# Side-chain replacements in a minibinder against a MarR family regulator

The target was a DNA-binding transcriptional regulator of the MarR family from Hyphomicrobiales, or possibly one domain of it. Its site was a largely helical, hydrophobic surface, bordered by glutamates and an alanine-rich loop.

Target sequence: MTEPTPQQIEQLTRAFERFTRKFKVAEAAAAADNALNALDAQTLVFVGDNPGCLIGDVARYLNVAMTTMSSAIDRLVKKALVERRRPEDNRRSVALTATEKGKQVVEEQVAGYRAACQMMLRSLDPIERNELIRLTEKIADNET

The binder had 64 residues, with helix 1 supplying most of the interface and helix 2 the greater part of the remainder.

Starting design: SPYSINILYAMLNFRAQFLILVEIMIEIEKKSGGSEETLRILEKVKKLIKKFMEEVREEIKRQQ

Folding the sequences together gives this model.
Amino acid sequence: MTEPTPQQIEQLTRAFERFTRKFKVAEAAAAADNALNALDAQTLVFVGDNPGCLIGDVARYLNVAMTTMSSAIDRLVKKALVERRRPEDNRRSVALTATEKGKQVVEEQVAGYRAACQMMLRSLDPIERNELIRLTEKIADNET
Amino acid sequence: SPYSINILYAMLNFRAQFLILVEIMIEIEKKSGGSEETLRILEKVKKLIKKFMEEVREEIKRQQ
């Protein structure tokens, strides 16, 4: 079978990411010191994309309770992936930023998703690839 | 292995989540009286995901 195109890989990867956000599908990865569960990975991506955001911003984006969000942030800070800052002029606010290590983990997360998409598409013929991409986008983008 | 442990866990997490998506696709297709060809493709994808999950799990175990 021919190698999948970069466009096919991107289409499937993006549709899958929209699906996981829409349906809040998560599976915790365990057993490795640096492994992130889906909530922690999604939190880290948002913080990396929105430097200086507040915990409440992330909780609203991910539609999770504040206590759940605080626990995820605590885990990320403990792993040195996210930093908290309190401005000297307003110590009641807490801003979040991704560390350089945190930015690298985001890049690895994206690389892993793309690699998984590529490996799966490589095992399919062109008709099967198009049908899979179509169905994934249909579910991710529709209110079914 | 060319992949770090973090990348392998990202691959595993993707595949577990994608398996759930494929199972939803199959149920929708069955309830709609859908195409036998589409169901065949989805069952093939389901088997491939499970196979790749096992391969990634074995590589994680080897690196530990």
């Amino acid at each position: 079978m021919t190698e999948p195109t970069p466009q096919q890989i991107e289409q499937l990867t993006r549709a899958f990411e929209r699906f996981t956000r829409k349906f809040k599908v998560a599976e915790a990865a365990a057993a490795a010191d640096n492994a992130l569960n889906a909530l922690d990975a999604q939190t880290l991506v948002f913080v990396g994309d929105n430097p200086g955001c507040l915990i409440g911003d992330v909780a609203r984006y991910l539609n999770v309770a504040m206590t759940t969000m605080s626990s995820a942030i605590d885990r990320l800070v403990k792993k040195a992936l996210v930093e908290r800052r309190r401005p000297e002029d307003n110590r009641r606010s807490v801003a979040l930023t991704a560390t350089e290590k945190g930015k690298q983990v985001v890049e690895e997360q994206v690389a892993g998703y793309r690699a998984a998409c590529q490996m799966m598409l490589r095992s399919l013929d062109p008709i099967e690839r198009n049908e899979l991409i179509r169905l994934t986008e249909k579910i991710a983008d529709n209110e079914t | 292995s060319p992949y770090s442990i973090n990348i392998l866990y990202a691959m595993l997490n993707f595949r577990a989540q994608f398996l759930i998506l494929v199972e939803i696709m199959i149920e929708i297709e069955k309830k709609s009286g859908g195409s036998e060809e589409t169901l065949r493709i989805l069952e093939k994808v389901k088997k491939l995901i499970k196979k790749f999950m096992e391969e990634v799990r074995e590589e994680i175990k080897r690196q530990q």

Every structure and binding outcome here was a computed prediction, not a measurement.

## The face of helix 1

The first candidate, I28→V, left predicted affinity about the same and was not kept. Isoleucine had rested against target I139, and the shorter valine made no lasting contact, so this interaction seemed dispensable.

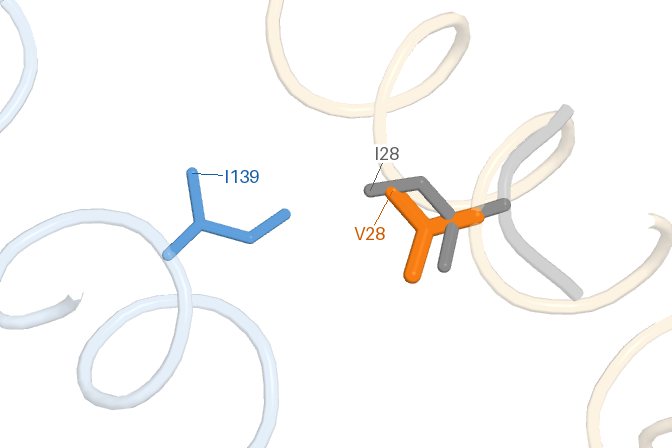
I28→V beside target I139, with the old side chain gray, the new one orange and target residues blue. Dashes in these pictures mark polar contacts in a single prediction; a bond that most other predictions lack is treated as absent in the text.

With F18→A, predicted affinity fell sharply. The ring had sat among target L12, F16, M120 and L132, and without it the binder could not be placed reliably. A methyl group probably left that hydrophobic pocket unfilled.

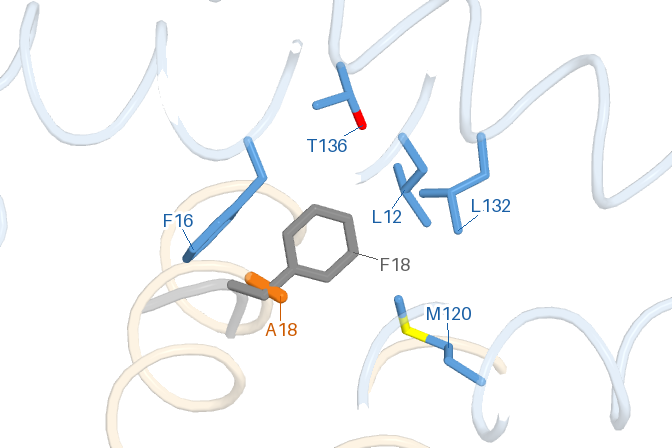
F18→A overlaid on the earlier pose, with target L12, F16, M120 and L132.

M25→E brought a large predicted loss. Methionine had lain against target L132, L135, T136 and I139, whereas the glutamate candidate gave no dependable complex. Burying a charge among mostly nonpolar neighbors was the likely cost.

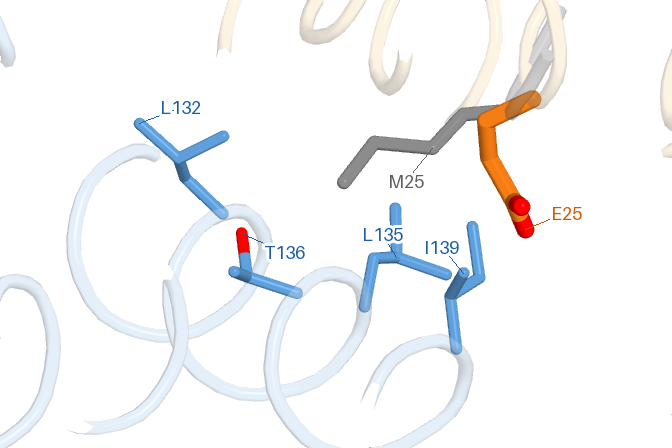
M25→E overlaid on the earlier pose, with target L132, L135, T136 and I139.

Y9→D was predicted to destabilize the complex severely. Tyrosine had covered A30 and A32 in the target loop, a surface that a short, charged aspartate presumably suited poorly. The candidate's binding geometry was uncertain.

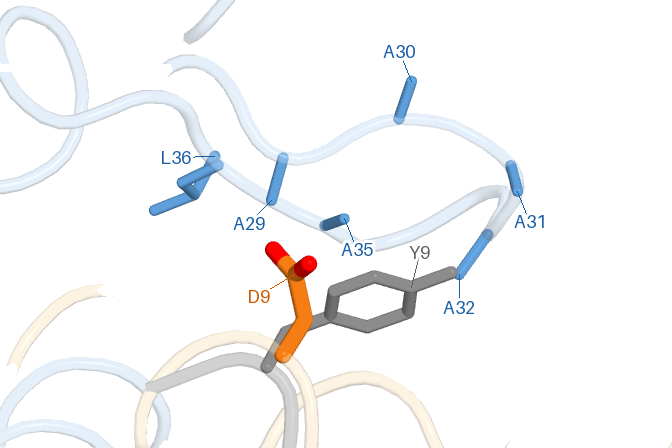
Y9→D overlaid on the earlier pose, with the target loop around A30 and A32.

Predicted affinity rose with A16→E, and this candidate became the working design. Alanine had touched target E27, while glutamate only grazed target A30. Elsewhere, binder N13 gained a hydrogen bond to the backbone of target L36, and binder Y9 left target A30. The benefit may have come from a resettling along the loop more than from glutamate's own contact.

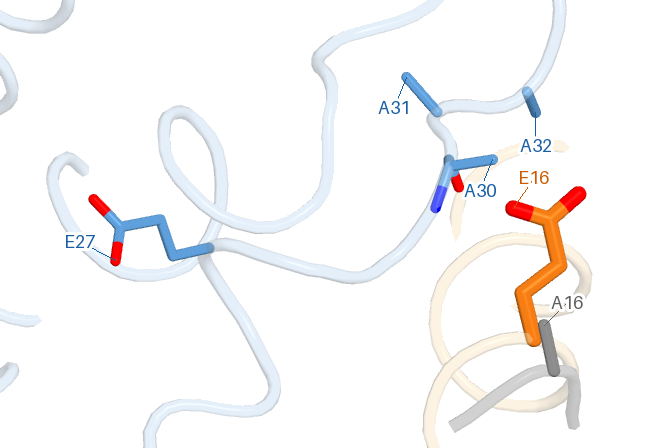
A16→E with target E27, A30, A31 and A32.

E29→V gave a predicted gain and was carried forward. Glutamate had had no steady partner, and valine just brushed target L135. Binder I20 and I24 picked up target A28 and F23, respectively, although binder V45 lost target L132. Removing a charge beside the hydrophobic surface perhaps let helix 1 sit more snugly.

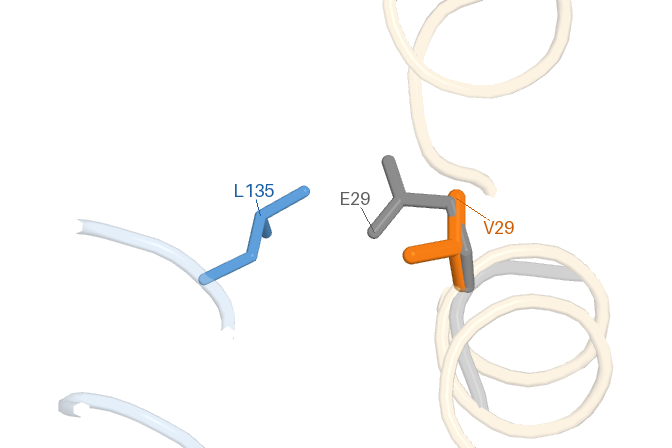
E29→V with target L135.

A10→D was expected to hurt badly. Alanine had fitted against target Q109, and no trustworthy arrangement emerged with aspartate. The larger, acidic side chain may have been both crowded by the target helix and repelled by its E108.

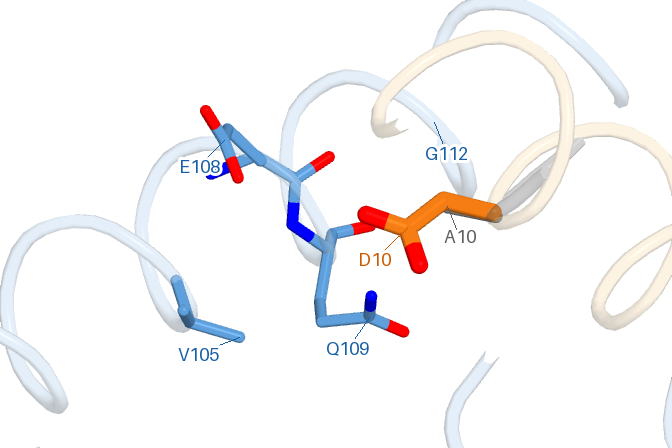
A10→D overlaid on the earlier pose, with target V105, E108, Q109 and G112.

Y9→N decreased predicted affinity greatly. In the working design, tyrosine spanned target A32, D33, N34 and A35, but asparagine reached only A35. Binder Q17 also lost its hydrogen bond to target Q42. Since a neutral residue was costly too, the missing ring offered a better explanation than charge alone.

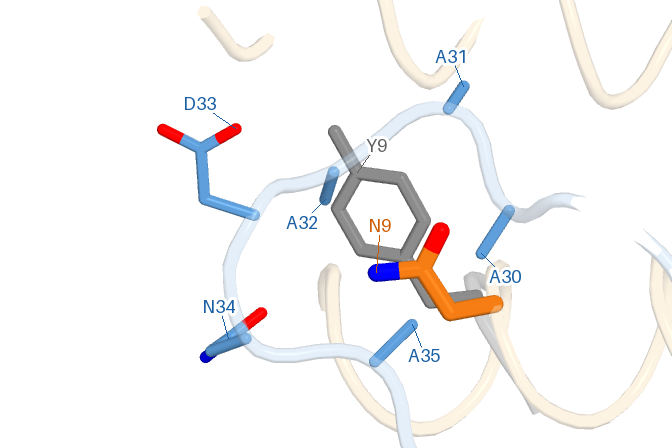
Y9→N with the target loop from A30 to A35.

The replacement M25→L produced a large predicted loss. Leucine kept methionine's contacts with target L135 and I139 but missed F19, and binder I24 parted from target F23. Hydrophobicity was apparently not enough here, and methionine's long, flexible chain seemed to fit where a branched one did not.

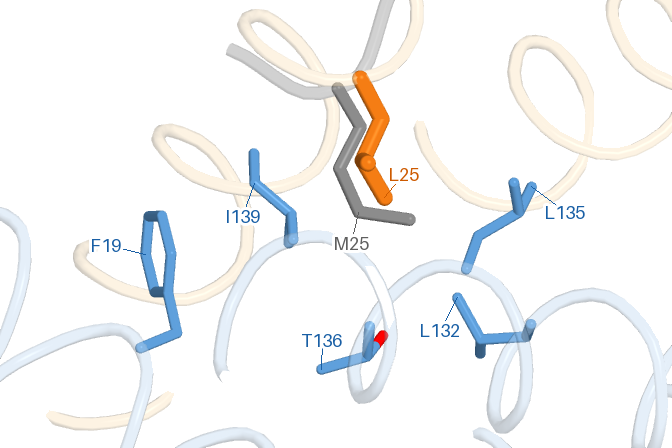
M25→L with target F19, L135 and I139.

For F14→P, predicted affinity fell steeply. Phenylalanine had nestled among target F16, Y113, A116 and C117, and the proline candidate had no well-defined placement. Proline removed the ring and, lacking a backbone amide hydrogen, probably disturbed helix 1 as well. These effects could not be separated.

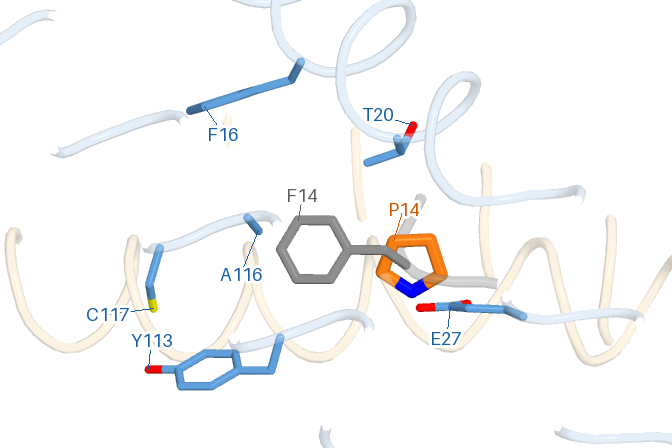
F14→P with target F16, Y113, A116 and C117.

## Helix 2 and the rim of the site

V45→E, in helix 2, was predicted to destabilize the complex strongly. Valine had leaned on target L124, and the bound position became unreliable with glutamate. A carboxylate was probably hard to accommodate near target M120, L124 and L132.

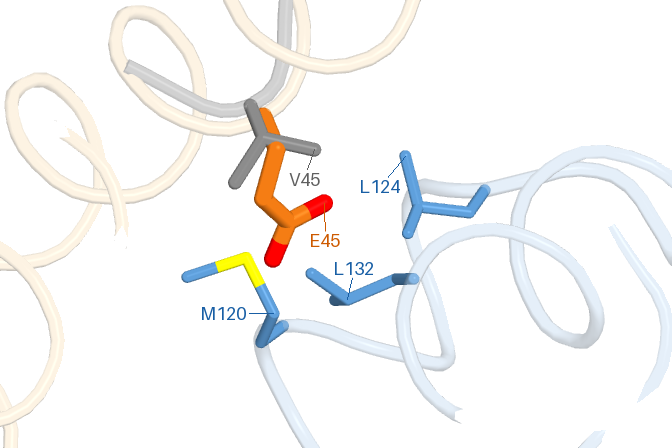
V45→E overlaid on the earlier pose, with target M120, L124 and L132.

Back on helix 1, L12→M was expected to hurt considerably. Leucine had met target A32, but methionine found no consistent partner, and binder Y9, Q17 and I20 each lost some packing. Leucine may have helped brace the target loop, so that even a conservative replacement was felt farther along the helix.

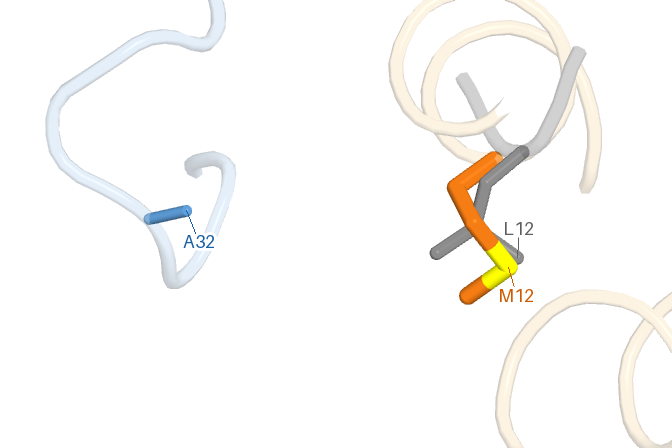
Binder L12→M with target A32.

Predicted affinity decreased with E16→F. The ring settled against target A29, where glutamate had only skimmed A30 and A31. However, binder L12, I20 and I24 lost target A32, A28 and F23, respectively, suggesting that the new contact came at its neighbors' expense. Glutamate stayed.

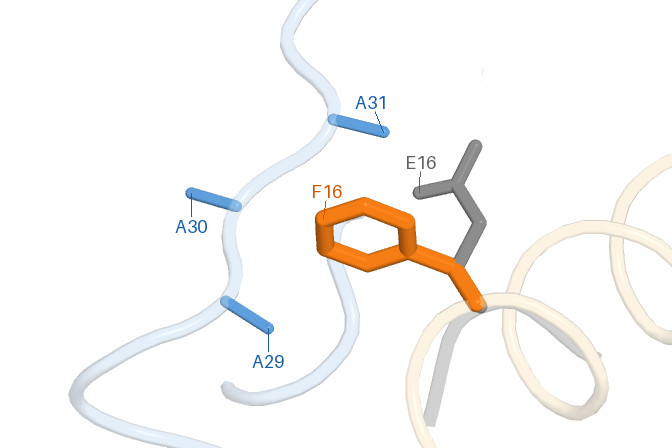
E16→F with target A29, A30 and A31.

F52→N, in helix 2, made no appreciable difference to predicted affinity and was not adopted. Phenylalanine had reached target M119, M120 and S123, while asparagine retained only M119. Other contacts were both gained and lost, and this ring appeared far less important than that of binder F18.

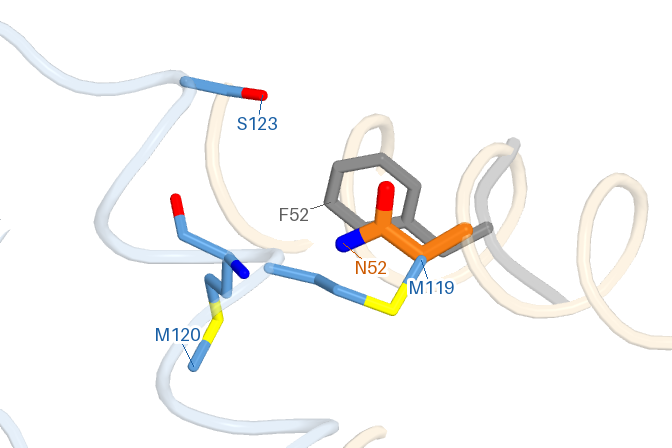
F52→N with target M119, M120 and S123.

A large predicted loss followed N6→S, near the start of helix 1. Both side chains touched target E108 and hydrogen-bonded to it, so the local contacts did not explain the result. More distant losses, including the hydrogen bond from binder Q17 to target Q42, may have contributed.

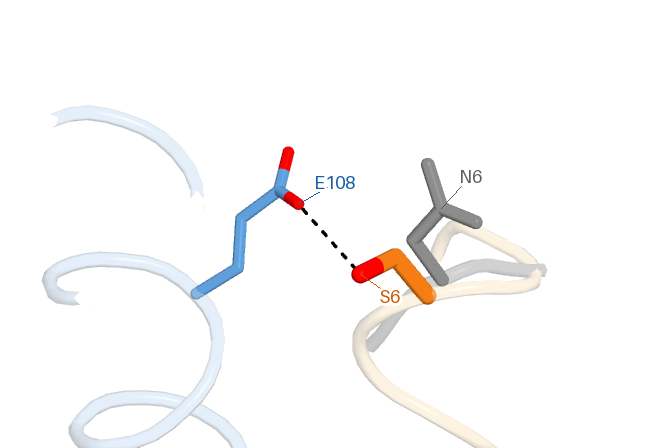
N6→S with target E108.

With Y9→K, predicted affinity fell heavily. Tyrosine's contacts along target A32 to A35 gave way to a complex that could not be modeled with confidence. Lysine offered length but no flat face, which, taken with aspartate and asparagine, suggested that the loop favored the aromatic ring.

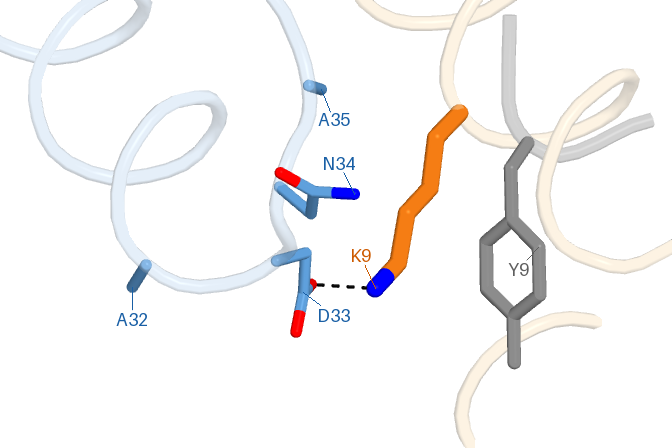
Y9→K overlaid on the earlier pose, with target A32, D33, N34 and A35.

I49→T, in helix 2, was expected to help, and it joined the working design. Isoleucine had pressed against target M120, which threonine scarcely reached. Binder L21 gained target V25 and binder V45 regained target L132, while binder Q17 lost target F16. The smaller side chain may have let the helices settle differently, though the contacts gave no clear cause.

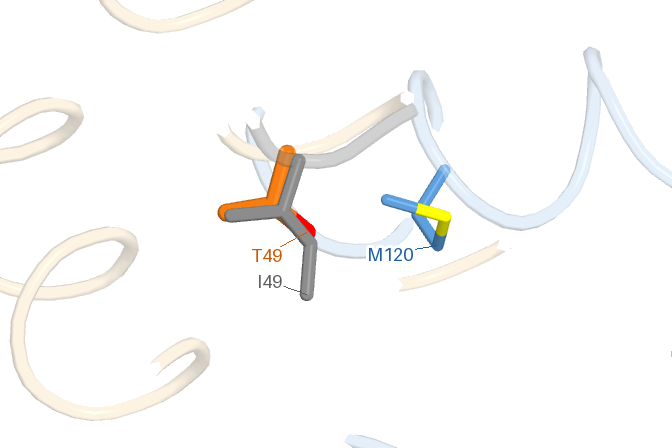
I49→T with target M120.

## The flank of helix 1

L8→A caused a large decrease in predicted affinity. Leucine had made no sustained contact with the target, yet the alanine candidate lacked a reliable bound arrangement. Interface contacts could not account for this, and leucine may instead have supported the binder's own fold.

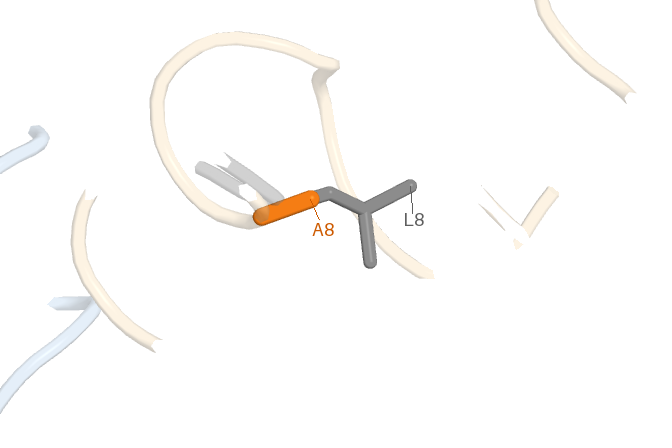
L8→A, with no target residue close enough to be drawn.

R15→F was predicted to stabilize the complex and was kept. Arginine had lain against target M119, and phenylalanine held that contact while adding target A116, plausibly a better match for this nonpolar patch. Binder M11 also reached target A116, and binder S4 gained a hydrogen bond to target E108. Meanwhile, binder Y9 traded target D33 and N34 for A32, and binder M25 lost target T136.

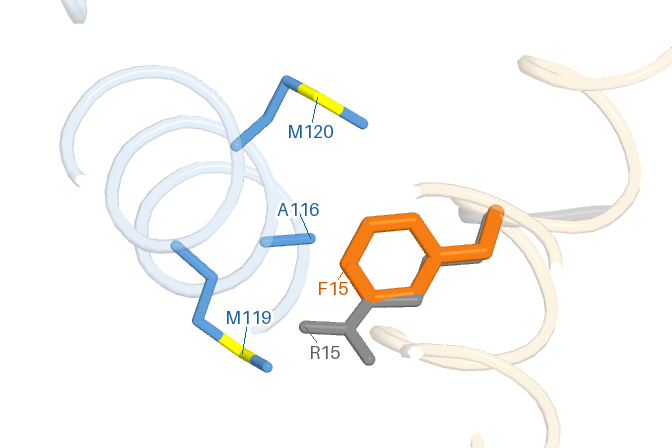
R15→F with target A116, M119 and M120.

## The whole interface

The best design overall carried A16→E, E29→V, I49→T and R15→F. Its predicted affinity was far above that of the start, and its interface was modeled with confidence.

Final design: SPYSINILYAMLNFFEQFLILVEIMIEIVKKSGGSEETLRILEKVKKLTKKFMEEVREEIKRQQ

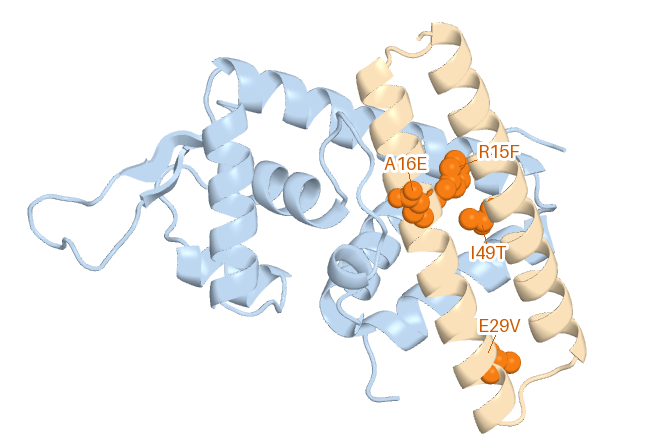
The final complex, with the target pale blue, the binder pale orange and side chains that differ from the start as orange spheres.

The predictions favored a hydrophobic face on helix 1 with particular shapes: aromatic F14 and F18 around target F16, and flexible M25 reaching target F19, L135 and I139. They also preferred a small residue at binder position 10 and phenylalanine over arginine at 15. Along the target loop, the binder did best with the ring of Y9, leucine at 12 and glutamate at 16.

Among polar residues, binder N6 was preferred to serine opposite target E108. Binder N13 and Q17 supplied further modeled hydrogen bonds, though neither was varied. On helix 2, nonpolar V45 was favored over glutamate and the smaller threonine over isoleucine at 49. Valine suited binder position 29, while 28 and 52 each tolerated a smaller side chain.

The changes to avoid, by these predictions, were acidic side chains at binder positions 9, 10, 25 and 45, removal of the rings at 9 and 18, and proline at 14. Shortening L8 was also disfavored despite its lack of target contact, as were the seemingly mild replacements N6→S, L12→M and M25→L.